# Review of minibinder variants against an Acidaminococcaceae ribosome-associated protein

The target was a ribosome-associated protein from Acidaminococcaceae.

Target sequence: MKKITIEIDTEYIPAVSLLKLAGVVESGGQASYEIEQGHVTMDGVVLKEKRKKVRPGSTVVLNHEYAIHVTG

Starting minibinder sequence: SAYERALERMYEEVFYEIDKALLKFPGTGRLTYWIEVAVEDAVEAKDFKNLRKKMEDAAKPYSGAVQKSVRKLYPIIMRKIRKFFRENGQ

Predicted starting complex, target first:
């Protein structure tokens, strides 16, 4: 599984925005679709909220292919 | 609820406008998410007093063309936000 580290300087990043920033989707529409389909987990739990606030310390996984670790 | 669906549609429209304004410039991914966060915070607080300044400040490290696009973006997204509150937030 490919590991990506994304540093943020805000208190959080919306889940759709994290997928876009990490470069694992081509568009906000694709990010929304992947979340709606249940293809995204946050810290092992399926993430269904498109604008879920992801905070430093969390790991978001897309399609069991990309693990995105968010740092502050 | 009808309110929540309208709110989600407004965010989708606003986020689309942000992408449209900035996608053509390489390296603006961090600016894009910073603006998205600033907009979401302002909407949740119903407080837009500093949103223009926050957006313009976030754009300062970028080229003049990026800064100009951000200045043009602000009224576009505010029109959509105000429309949402006018129709749903009474």
């Amino acid at each position: 599984m490919k590991k990506i580290t994304i540093e943020i300087d805000t208190e959080y990043i919306p889940a759709v925005s994290l997928l876009k920033l990490a470069g694992v989707v081509e568009s906000g529409g694709q990010a929304s679709y992947e979340i709606e389909q249940g293809h995204v987990t946050m810290d092992g739990v399926v993430l269904k909220e498109k604008r879920k606030k992801v905070r430093p310390g969390s790991t978001v996984v897309l399609n069991h292919e990309y693990a995105i670790h968010v740092t502050g | 609820s009808a309110y929540e669906r309208a709110l989600e549609r407004m965010y989708e429209e606003v986020f689309y406008e942000i992408d449209k304004a900035l996608l053509k410039f390489p390296g603006t991914g961090r600016l894009t998410y910073w603006i998205e966060v600033a907009v979401e915070d302002a909407v949740e607080a119903k407080d837009f007093k500093n949103l223009r300044k926050k957006m313009e400040d976030a754009a300062k490290p970028y080229s003049g063309a990026v800064q100009k696009s951000v200045r043009k973006l602000y009224p576009i997204i505010m029109r959509k936000i105000r429309k949402f509150f006018r129709e749903n937030g009474q």

All structures and effects on binding described here were computed predictions, not measurements.

## Y to K at position 11

Think of Y to K at position 11 as a large downgrade to predicted binding. In the starting design, which remained the reference, this helix 1 tyrosine rested against the target's R51. With lysine, the binder could not be placed reliably on the target. Putting a positive charge beside an arginine plausibly turned favorable packing into repulsion.

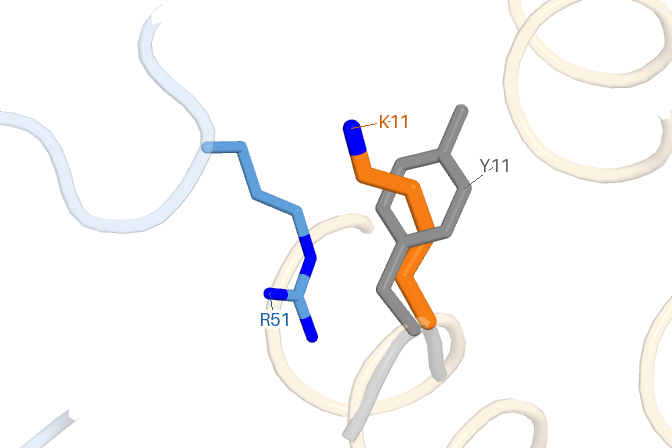
Y to K at position 11, with the old side chain in gray, the new one in orange and the target's R51 in blue. These views use one predicted model apiece and draw its polar contacts as dashes; a bond that most other predictions lack is treated as absent in the text.

## T to I at position 32

With T to I at position 32, the binder's modelled hold tightened, and this variant became the reference. Both side chains only grazed the target's K20 from helix 2, so the contacts did not explain the gain. Isoleucine's greater preference for helices may have contributed.

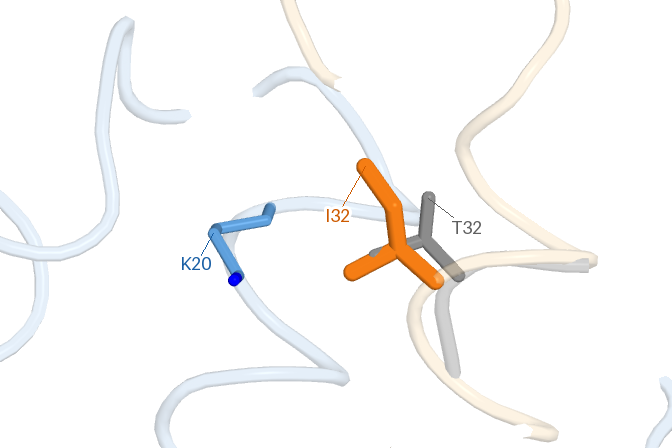
T to I at position 32, beside the target's K20.

## V to I at position 37

V to I at position 37 gave a looser predicted binder than the reference. Isoleucine kept valine's packing against the target's T10 and Y12 and also reached P14, but the binder's F15 lost contact with the target's V16. The extra bulk may have shifted an already snug fit. Valine stayed.

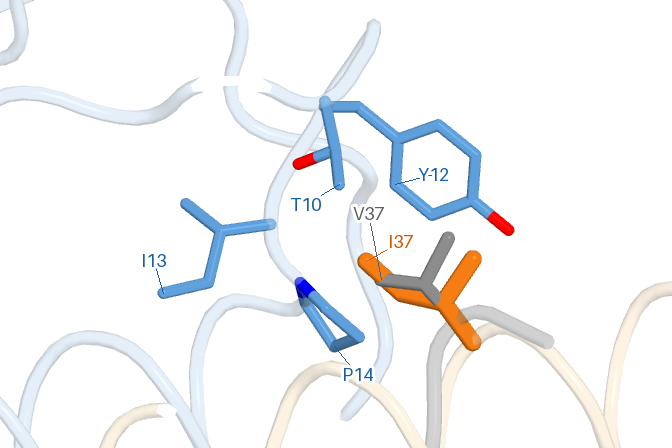
V to I at position 37, with the target's T10, Y12, I13 and P14.

## R to M at position 30

R to M at position 30 was a downgrade to computed binding and was dropped. Arginine, on helix 2, had hydrogen-bonded to the backbone of the target's E7, whereas methionine lay against L21. The binder's Y33 gained a hydrogen bond to the target's T10 backbone, while its F15 left the target's V16. The new contacts apparently did not repay the losses.

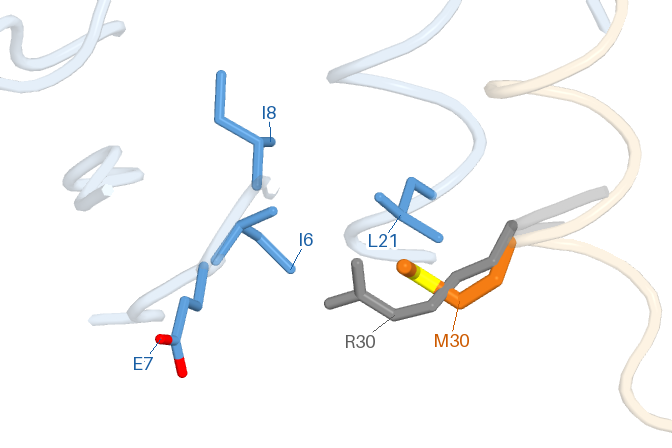
R to M at position 30, with the target's I6, E7, I8 and L21.

## E to Q at position 8

Once E to Q at position 8 was present, the predicted hold loosened sharply. The helix 1 glutamate had formed a salt bridge with the target's R51, which glutamine merely brushed, and the binder's F15 again lost the target's V16. Since the two side chains are similar in size, the missing charge was the likely cause. Glutamate was retained.

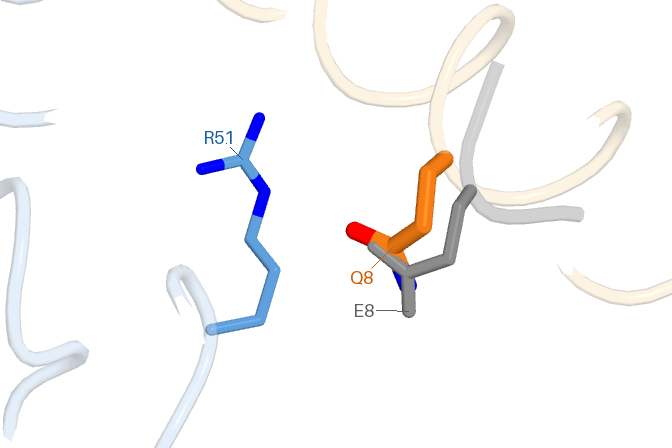
E to Q at position 8, beside the target's R51.

## E to D at position 8

E to D at position 8 left the modelled binder neither tighter nor looser than the reference, which stood. Aspartate preserved the salt bridge with the target's R51, suggesting that charge mattered more here than length.

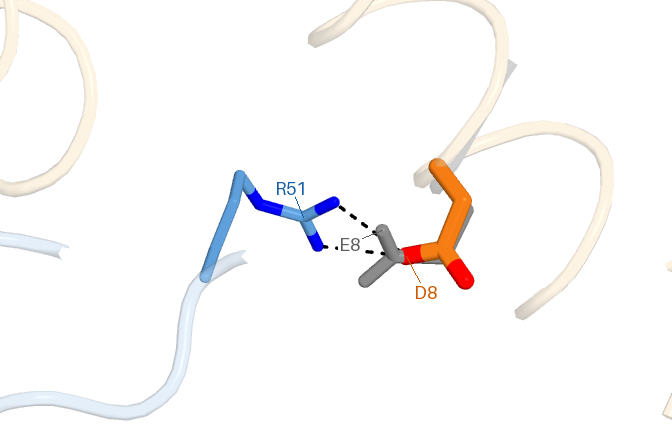
E to D at position 8, beside the target's R51.

## I to L at position 32

I to L at position 32 counted as a downgrade to predicted binding, so isoleucine stayed. Leucine likewise made only glancing contact with the target's K20. Elsewhere, the binder's V37 lost its packing against the target's T10, and its E12 came near the target's like-charged E36. Side-chain shape at position 32 may therefore have influenced how the helices sat.

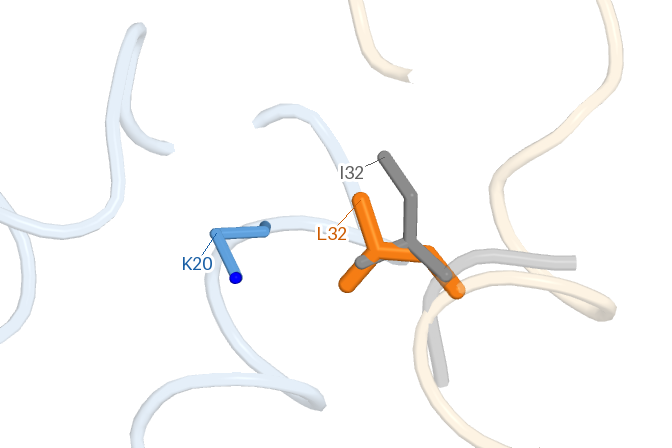
I to L at position 32, beside the target's K20.

## F to W at position 15

With F to W at position 15, the computed hold stayed about the same, and the reference was kept. Phenylalanine had packed from helix 1 against the target's V16 and R51, while tryptophan only skimmed these, P14 and S17. The binder's D19 gained a hydrogen bond to the target's G28 backbone, but its E12 approached the target's acidic E36. These changes may have cancelled out.

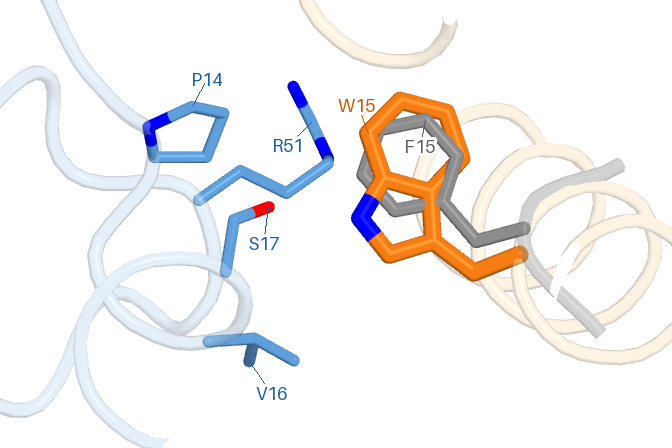
F to W at position 15, with the target's P14, V16, S17 and R51.

## E to D at position 12

E to D at position 12 made a tighter predicted binder, which became the reference. Glutamate had paired with the target's K50, whereas aspartate formed salt bridges with both K50 and R51. The binder's E40 gave up its own bridge to R51. The shorter side chain seemed to place its charge better between the neighboring basic residues.

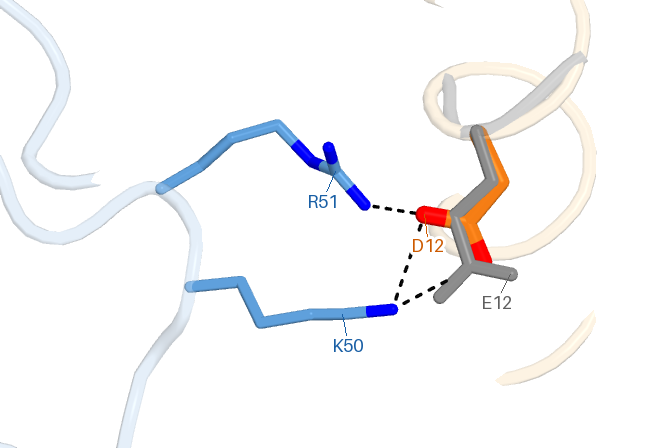
E to D at position 12, with the target's K50 and R51.

## D to P at position 19

Think of D to P at position 19 as a severe downgrade to modelled binding. Aspartate had formed a salt bridge with the target's K20, and the proline variant yielded no trustworthy bound arrangement. Proline removes the charge and lacks the backbone hydrogen bond donor a helix needs, so either effect could have been responsible. Aspartate stayed.

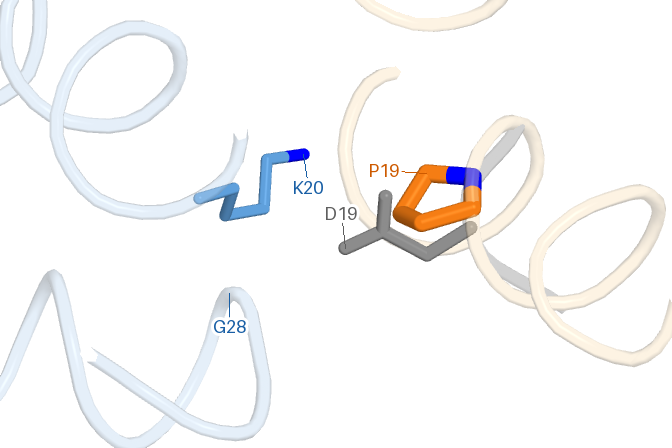
D to P at position 19, overlaid on the earlier design's pose, with the target's K20 and G28.

## Y to N at position 33

With Y to N at position 33 in place, the predicted hold loosened greatly, and the variant was set aside. Tyrosine had nestled from helix 2 among the target's I8, T10, I13 and L21 while hydrogen-bonding to D9's side chain and backbone. Asparagine managed only a hydrogen bond to T10 and packing against I13. It was probably too small and polar for this largely hydrophobic patch, even though the binder's W34 gained contact with the target's T10.

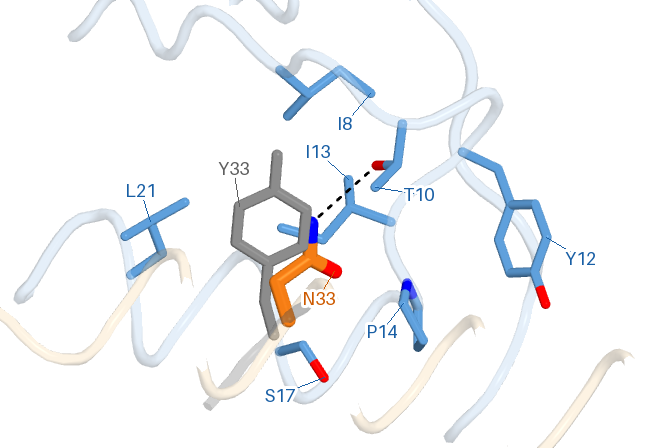
Y to N at position 33, with target residues including I8, T10, I13 and L21.

## K to E at position 54

K to E at position 54 produced a far looser computed binder and was not kept. Neither residue made lasting contact with the target from helix 3, so the contacts offered no explanation. Reversing the charge might have disturbed the binder's own fold.

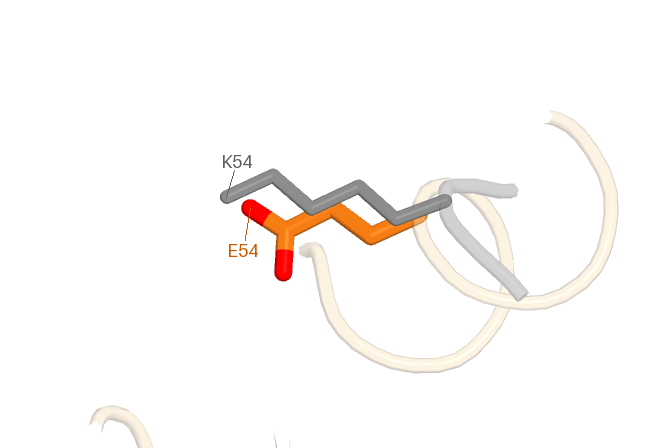
K to E at position 54, with no target residue near enough to show.

## F to L at position 15

F to L at position 15 was neutral for predicted binding, and phenylalanine stayed. The ring had packed against the target's P14, V16 and R51, while leucine met V16 and G28. The target's R51 switched its salt bridge from the binder's D12 to E40, which lost its hydrogen bond to the target's Y12. The binder's D19 gained one to the target's G28 backbone. An aromatic ring thus appeared dispensable.

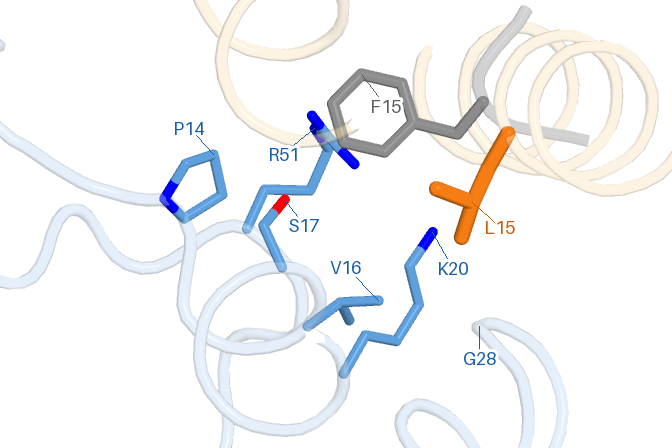
F to L at position 15, with target residues including P14, V16, G28 and R51.

## E to R at position 8

When E to R at position 8 was present, the modelled hold loosened drastically. The salt bridge with the target's R51 gave way to positive charges in close proximity, and the binder's F15 lost the target's V16. This strengthened the inference that position 8 needed an acid, and the reference was unchanged.

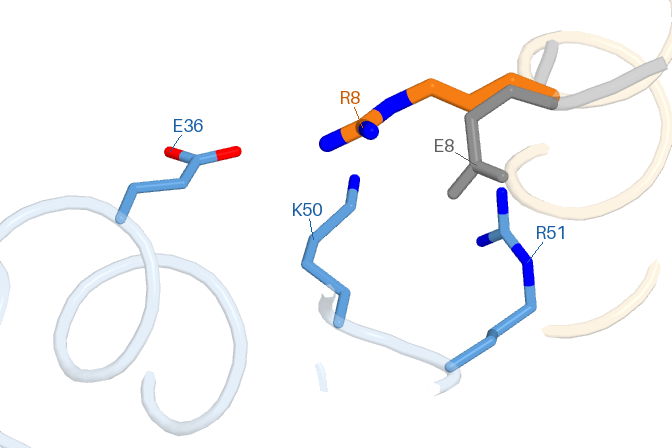
E to R at position 8, with the target's E36, K50 and R51.

## G to R at position 29

G to R at position 29 made the binder tighter in prediction and was carried into the reference. Glycine had scarcely reached the target's L21. Arginine lay against that leucine and hydrogen-bonded to the target's backbone at K20 and V25, a plausible fit for a long aliphatic stem with a hydrogen-donating tip. The binder's E8 also gained packing and a salt bridge with the target's K50, and its D19 bonded to the target's G28 backbone.

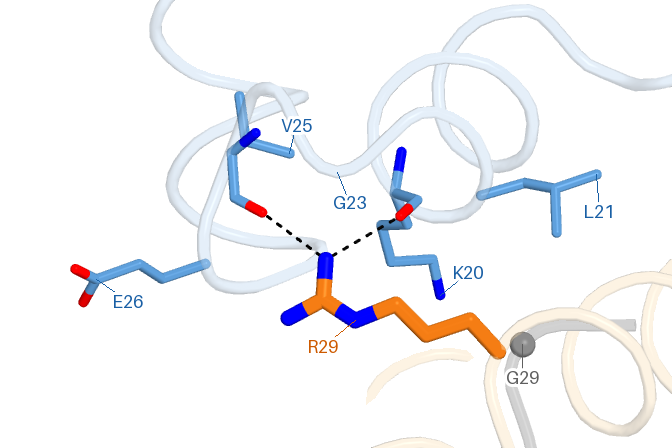
G to R at position 29, with the target's K20, L21, G23, V25 and E26.

## F to D at position 15

F to D at position 15 amounted to a downgrade in computed binding and was discarded. Aspartate traded packing against the target's V16 and R51 for a salt bridge with R51. Meanwhile, the binder's E8 lost its bridge to that arginine, and its L23 and E40 lost their contacts with the target's S27 and Y12, respectively. Given that tryptophan and leucine were tolerated, this position seemed to prefer hydrophobic bulk.

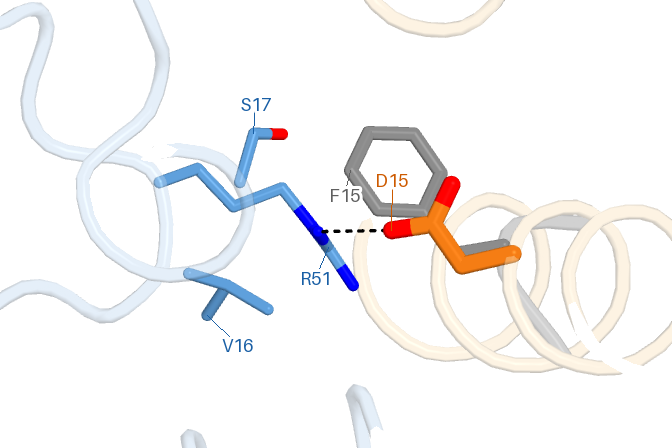
F to D at position 15, with the target's V16, S17 and R51.

## E to M at position 40

With E to M at position 40, the predicted hold was essentially unchanged, and glutamate stayed. Methionine replaced a hydrogen bond to the target's Y12 with packing against Y12, P14 and R51. That may have been offset elsewhere, as the binder's E8 let go of the target's K50 and its D19 released the target's G28 backbone.

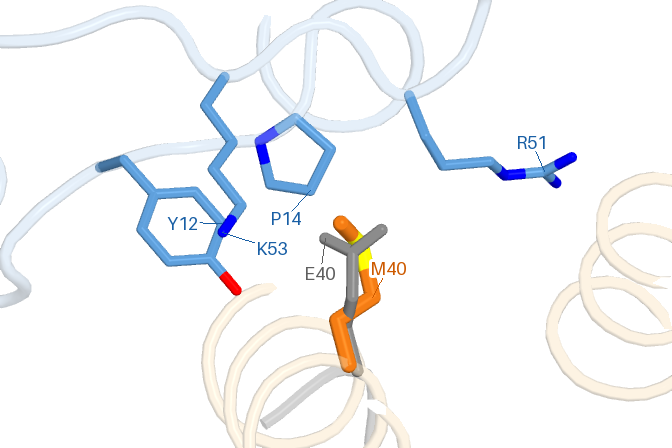
E to M at position 40, with the target's Y12, P14, R51 and K53.

## V to R at position 37

V to R at position 37 left a much looser modelled binder than the reference and was rejected. Arginine lay against the target's P14 instead of T10 and Y12. The binder's Y33 lost its hydrogen bonds to the target's D9, and its F15 lost the target's V16, although its R29 reached the target's G23. As with isoleucine, a side chain larger than valine seemed to unsettle the interface.

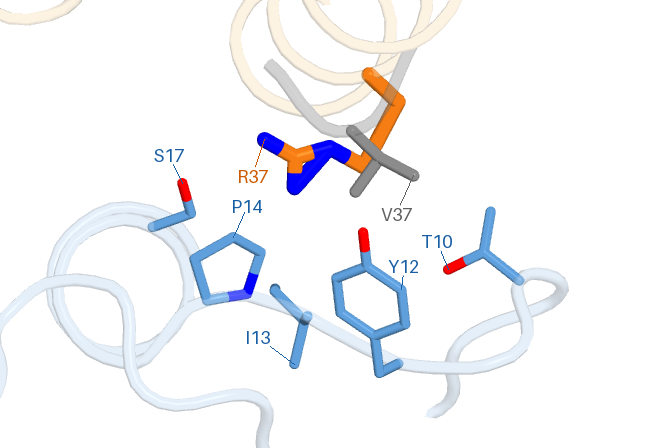
V to R at position 37, with target residues including T10, Y12 and P14.

## E to Y at position 8

Think of E to Y at position 8 as a downgrade to predicted binding. Glutamate had formed salt bridges with the target's K50 and R51, whereas tyrosine found no consistent partner. The binder's E40 replaced its D12 in pairing with R51, while its F15 and W34 lost packing with the target's V16 and a hydrogen bond to D9, respectively. Losing the acid again appeared costly, and the reference stood.

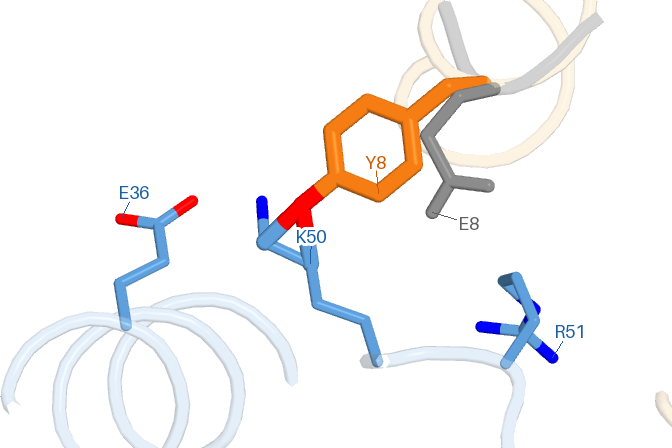
E to Y at position 8, with the target's E36, K50 and R51.

## The design with I32, D12 and R29

The highest-ranked design combined T to I at position 32, E to D at position 12 and G to R at position 29. Its predicted binding was far better than that of the start, and its interface was modelled with confidence.

Final sequence: SAYERALERMYDEVFYEIDKALLKFPGTRRLIYWIEVAVEDAVEAKDFKNLRKKMEDAAKPYSGAVQKSVRKLYPIIMRKIRKFFRENGQ

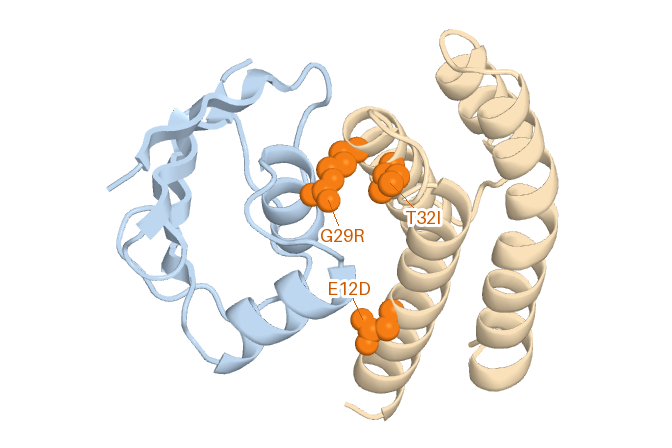
The whole final complex, with the target in pale blue, the binder in pale orange and side chains that differ from the start as orange spheres.

## What the predictions favored

On binder helix 1, the predictions favored acids facing the target's K50 and R51: glutamate or aspartate at position 8, and aspartate over glutamate at 12. They also favored keeping Y11 against the target's R51, a hydrophobic residue at 15 near the target's V16, and D19 paired with the target's K20.

On helix 2, they favored tyrosine at 33 for its combined packing and hydrogen bonding, compact valine at 37, and arginines at 29 and 30 to reach the target's backbone. Isoleucine was preferred at 32 despite little direct contact, while position 40 accepted glutamate or methionine. The binder's W34, E36, D41 and E44 made further polar contacts but were never varied.

The predictions argued against removing the acid at binder position 8, adding one at 15, shrinking 33 or enlarging 37. They also disfavored lysine at 11, proline at 19, methionine at 30 and, away from the interface, glutamate at 54.